Student: The target is a BMC domain-containing protein from Sporosarcina, of the family that builds bacterial microcompartment shells.

Its sequence is: MKEALGMIEVFGVAHSIIIADSMLKTSNIRILSTEEVSQAYYTVVIVGDVDSVHLAIEQGREIADKADVLIASKVIARPMRETITNMLEKTYEK

The starting minibinder, 89 residues long, is: PNLKELLEMLLKKLKEYEKENPEFDALVFIANKMIKVVENKESPERFEILMIKMLMKVQRAQKSDNPLIRKRANAVLEMLKEVMKAFES

What is the site like?

Tutor: The target's strands present hydrophobic Met7 and Ile76 alongside acidic Glu9 and Glu35, and a helical stretch adds Met80, Arg81, Ile84, Met87 and Leu88. The binder meets them with helices 2, 3 and 4. Every structure and change in binding here is predicted, not measured. Each candidate mutates the working design, the best binder so far, and replaces it only by scoring higher.

Student: What do E45K, K81G and M84V do?

Tutor: They are predicted to weaken binding. Reversing the charge at binder position 45 removes a salt bridge to the target's Arg78, and glycine gives up contact with target Leu88, although valine still reaches target Ile84. The binder also shifts and loses other salt bridges, so the cause is hard to assign.

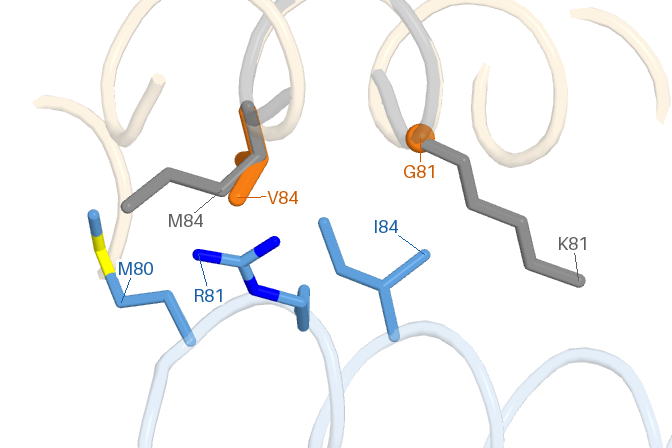
M84V and K81G near target Met80, Arg81 and Ile84, with the old binder laid onto the new pose, old side chains gray, new ones orange and target residues blue. The close-ups each come from a single predicted structure, whose polar contacts are dashed; only those that persist from model to model count as bonds in the text.

Student: How about I49T, M51Y and K81W?

Tutor: That candidate scores far below the working design and cannot be placed reliably on the target. Originally, binder Ile49 rests against target Leu5 and Met7, which may suit polar threonine poorly. The new aromatic rings might also crowd target Ile84 and Leu88.

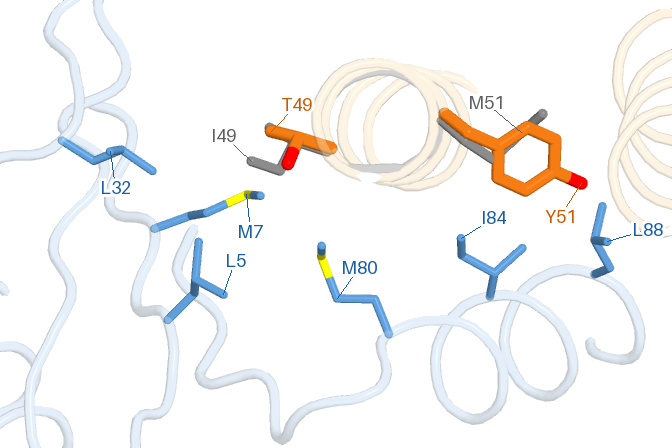
I49T and M51Y overlaid on the earlier pose, near target Leu5, Met7, Met80 and Ile84.

Student: And D25S, Q59V and Q62Y?

Tutor: Expected affinity drops sharply. Binder Asp25 and Gln59 only graze the target, while Gln62 lies against the target's Tyr92. The new arrangement is uncertain, and these modest contacts don't explain so large a loss.

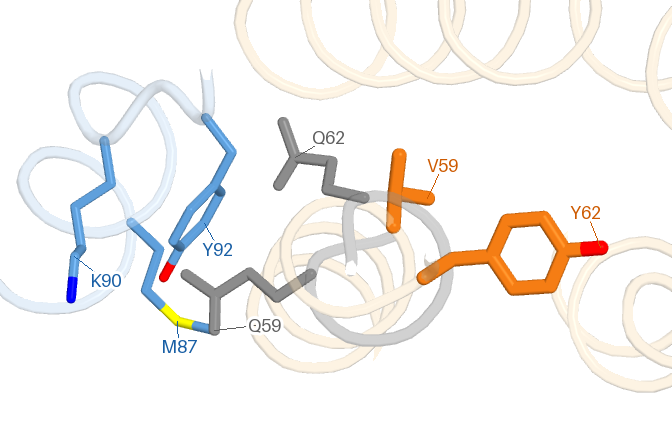
Q62Y and Q59V overlaid on the earlier pose, beside target Met87, Lys90 and Tyr92.

Student: What happens with P22S, L55F and K81I?

Tutor: Binding is predicted to weaken greatly, and no dependable pose emerges. Binder Pro22 is peripheral and Lys81 touches target Leu88, but Leu55, on binder helix 3, nestles among target Ile84, Met87 and Leu88. A rigid ring may fit there badly despite being hydrophobic.

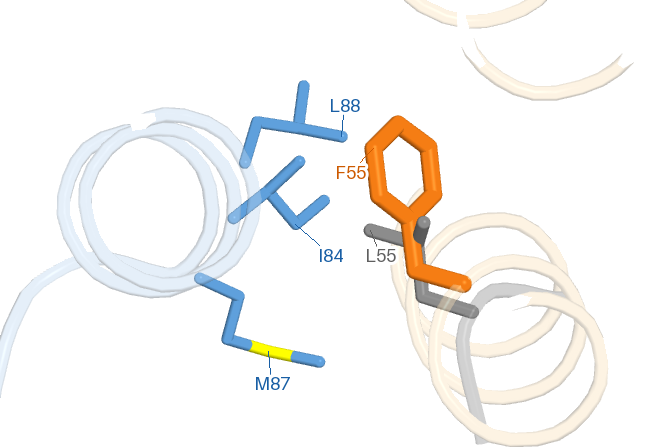
L55F with target Ile84, Met87 and Leu88.

Student: What about E45W, I52N and L77I?

Tutor: These score far below the working design, with the binder's placement unresolved. Binder Ile52 spans target Met7, Ile76, Met80 and Ile84, so asparagine plausibly leaves an amide without good hydrogen-bond partners. Tryptophan also cannot keep the salt bridge to target Arg78.

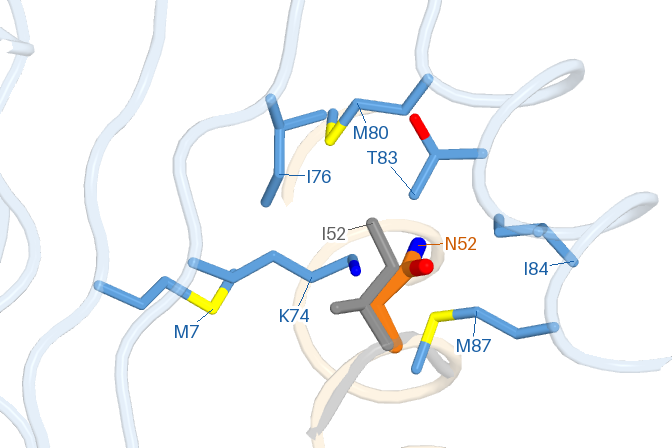
I52N overlaid on the earlier pose, among target Met7, Ile76, Met80 and Ile84.

Student: How do E45D, L55Q and L80M fare?

Tutor: They are expected to reduce affinity substantially. The new contacts are uncertain, but glutamine brings a polar group to the hydrophobic patch that binder Leu55 covers, and the shorter aspartate may reach target Arg78 less easily.

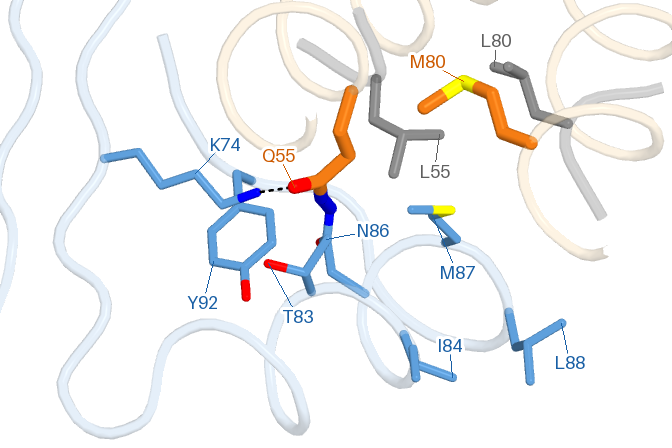
L55Q and L80M near target Ile84, Met87, Leu88 and Tyr92.

Student: And K33Y, I49R and L55Y?

Tutor: Predicted binding is much weaker, without a trustworthy pose. Replacing binder Lys33 removes the charge that pairs with target Glu35. Arginine puts a charge where isoleucine meets target Leu5 and Met7, and tyrosine may be too bulky at binder position 55.

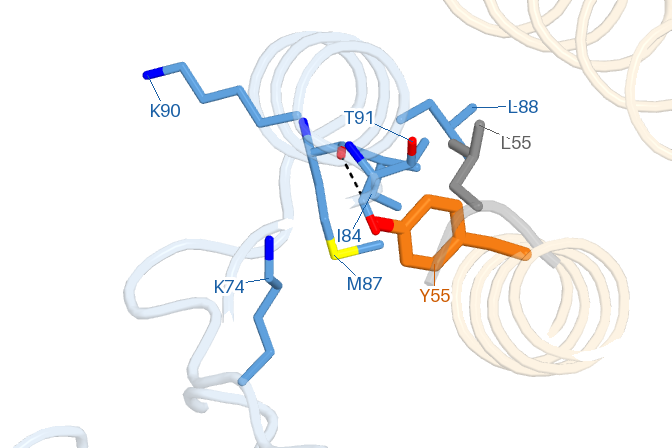
L55Y beside target Ile84, Met87, Leu88 and Lys90.

Student: What comes of E48F, K53V and R60V?

Tutor: The candidate scores below the working design. Binder Glu48 and Lys53 form salt bridges with target Arg81 and Glu35 respectively, which neither replacement can do. That may matter, though the new geometry is too uncertain to tell.

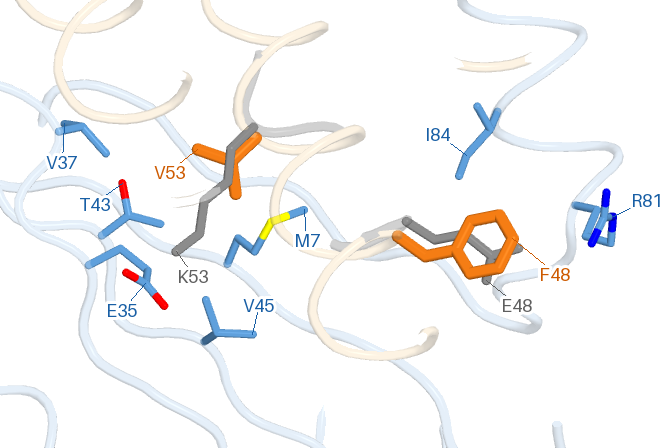
E48F and K53V with target Met7, Glu35, Thr43, Arg81 and Ile84.

Student: How about L55F, Q59W and M84Q?

Tutor: They are predicted to weaken binding severely, and the pose is unsettled. Two large rings arrive a helical turn apart, while polar glutamine replaces a methionine lying against target Ile84 and Leu88. Crowding and lost hydrophobic contact are both plausible. The starting sequence remains the working design.

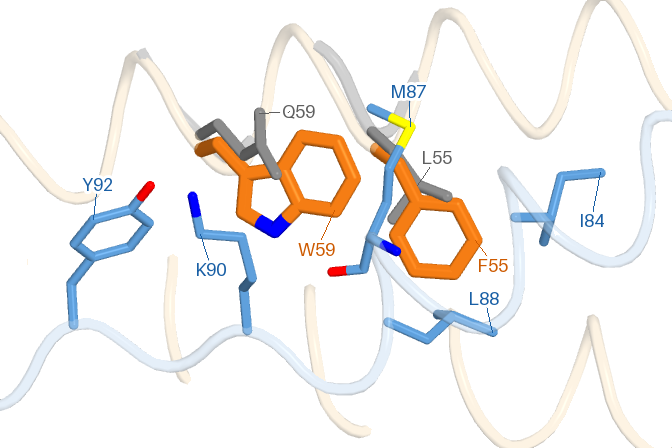
Q59W and L55F overlaid on the earlier pose, near target Ile84, Met87, Leu88 and Tyr92.

Student: What do K15E, K53L and M84F do?

Tutor: They are predicted to strengthen binding greatly, and all three enter the working design. Binder Leu53 gives up lysine's salt bridge but still touches target Met7, Glu35 and Thr43, perhaps suiting a spot where burying a charge is costly. Binder Phe84 offers a broader surface to methionine's former partners, target Arg81, Ile84 and Leu88. Binder Phe29 also gains contact with target Ser38, while Glu15, on binder helix 1, makes no lasting contact. No single mutation can take the credit.

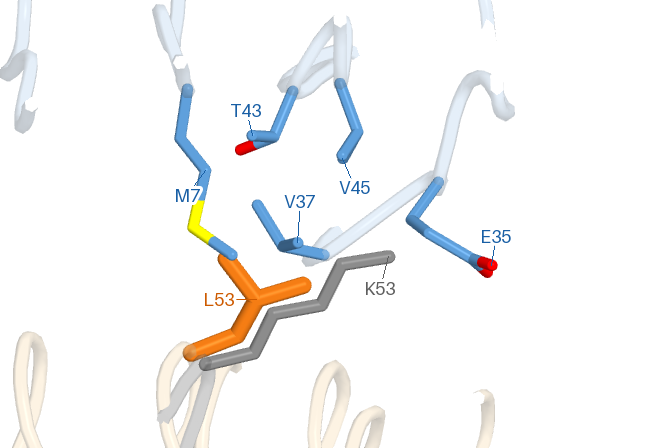
K53L among target Met7, Glu35, Val37, Thr43 and Val45.

Student: And E45Q, L77K and E88L?

Tutor: This candidate scores above the working design and replaces it. On binder helix 4, Lys77 keeps leucine's contact with target Leu88 and adds hydrogen bonds to the backbone of target Met87, Leu88 and Lys90. A helix's end exposes carbonyl oxygens, which probably suit lysine's positive tip. The binder's own Leu88 settles against target Arg81, which glutamate only brushes, and binder Gln45 stays on target Met80. Their separate contributions are unknown.

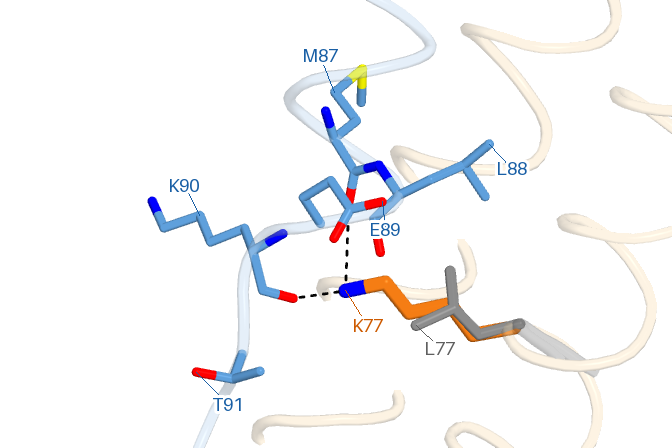
L77K beside target Met87, Leu88, Glu89, Lys90 and Thr91.

Student: What happens with R46E, L55I and F87Y?

Tutor: Expected affinity falls steeply. Binder position 46 goes from pairing with target Glu35 to facing it with a like charge. Binder Ile55, branched differently from leucine, loses target Ile84. A new hydrogen bond from binder Tyr87 to target Arg81 apparently cannot compensate.

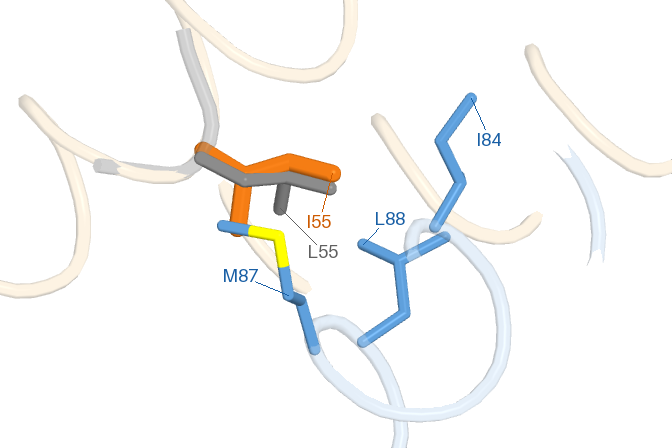
L55I with target Ile84, Met87 and Leu88.

Student: How do P44D, F84M and L88E fare?

Tutor: They score below the working design. Binder Asp44 gains a salt bridge to target Arg81, but the two reversions largely withdraw from that arginine, and contacts with target Tyr92 are lost too. This suggests that nonpolar cover for the arginine is worth more than another acidic partner.

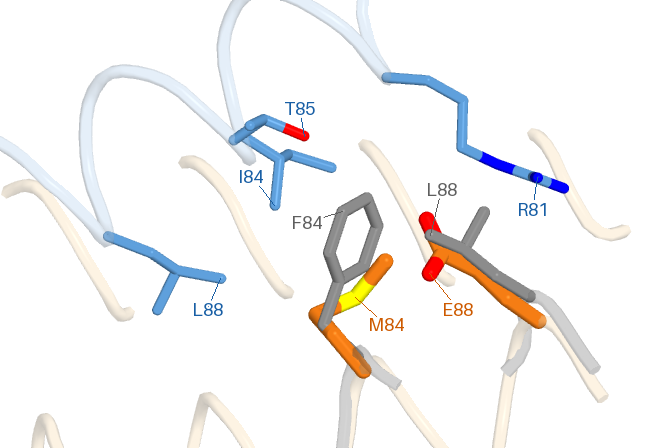
F84M and L88E near target Arg81, Ile84, Thr85 and Leu88.

Student: What about F29V, L55P and R60K?

Tutor: These are expected to reduce affinity greatly. Binder Val29 scarcely reaches the strand that phenylalanine covers, target Glu36 to Ser38. Proline loses target Ile84 and, lacking a backbone amide hydrogen, may distort binder helix 3. Binder position 60 has little contact either way.

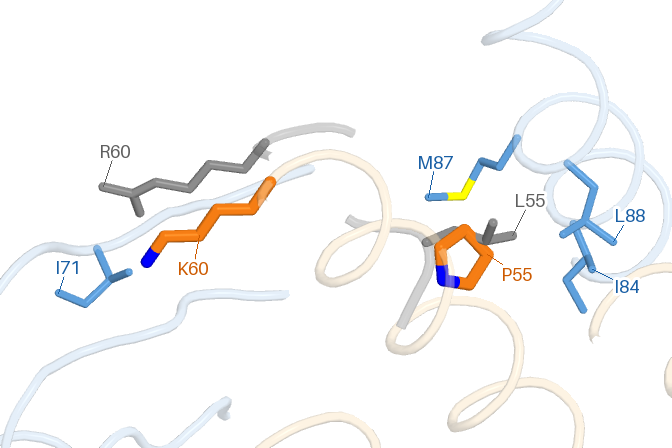
L55P and R60K with target Ile71, Ile84, Met87 and Leu88.

Student: And K33Y, Q45Y and R70Q?

Tutor: The candidate scores far below the working design. Binder Tyr45 adds contacts with target Leu5 and Leu32, and binder Tyr33 hydrogen-bonds to the backbone of target Glu36. However, lysine's salt bridge to target Glu35 disappears, binder Phe29 loses target Glu36, and binder Lys77 loses its hydrogen bond to target Leu88. Those losses may outweigh the gains, as binder position 70 has no stable contact before or after.

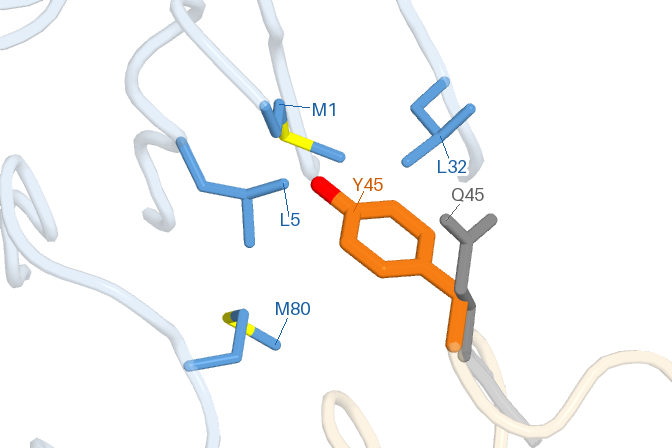
Q45Y near target Met1, Leu5, Leu32 and Met80.

Student: What comes of R46K, K77S and F84Y?

Tutor: They are predicted to weaken binding. Binder Lys46 keeps the charge but hardly reaches target Glu35, and binder Ser77 seems too short for lysine's hydrogen bonds to the target backbone. Tyrosine retains phenylalanine's partners, although binder Glu48 loses its salt bridge to target Arg81.

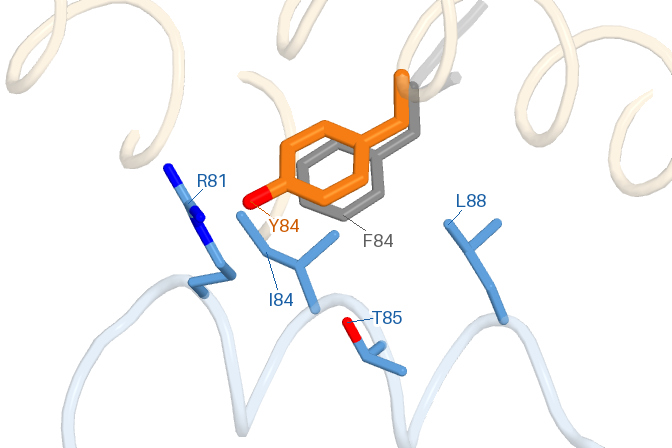
F84Y beside target Arg81, Ile84, Thr85 and Leu88.

Student: Which design is best overall?

Tutor: The one carrying K15E, E45Q, K53L, L77K, M84F and E88L. It scores far above the start, and its interface is modelled with confidence.

Its sequence is: PNLKELLEMLLKKLEEYEKENPEFDALVFIANKMIKVVENKESPQRFEILMILMLMKVQRAQKSDNPLIRKRANAVKEMLKEVFKAFLS

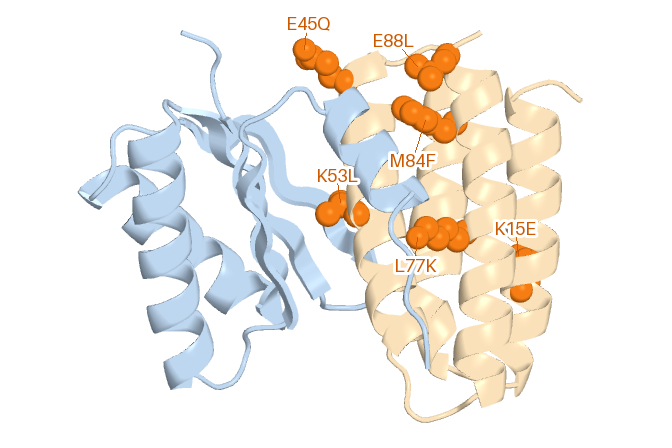
The whole final complex, with the target pale blue, the binder pale orange and side chains that differ from the start as orange spheres.

Student: So what does this target want from a binder?

Tutor: The mutations come in groups, so each preference is an inference. The predictions favor an aliphatic center on binder helix 3, with Ile49, Ile52, Leu53 and Leu55 covering the target's strands and helical stretch. On binder helix 4 they favor Phe84 and Leu88 against target Arg81, and a long, positive Lys77 reaching the target's backbone. Around these, they favor keeping the binder's aromatic Phe29, its Lys33 and Arg46 paired with target Glu35, and its Glu48 paired with target Arg81.

They disfavor polar residues at binder positions 49 and 52, an acid at 46, and replacing Leu55: every candidate that does so scores far lower, even with isoleucine.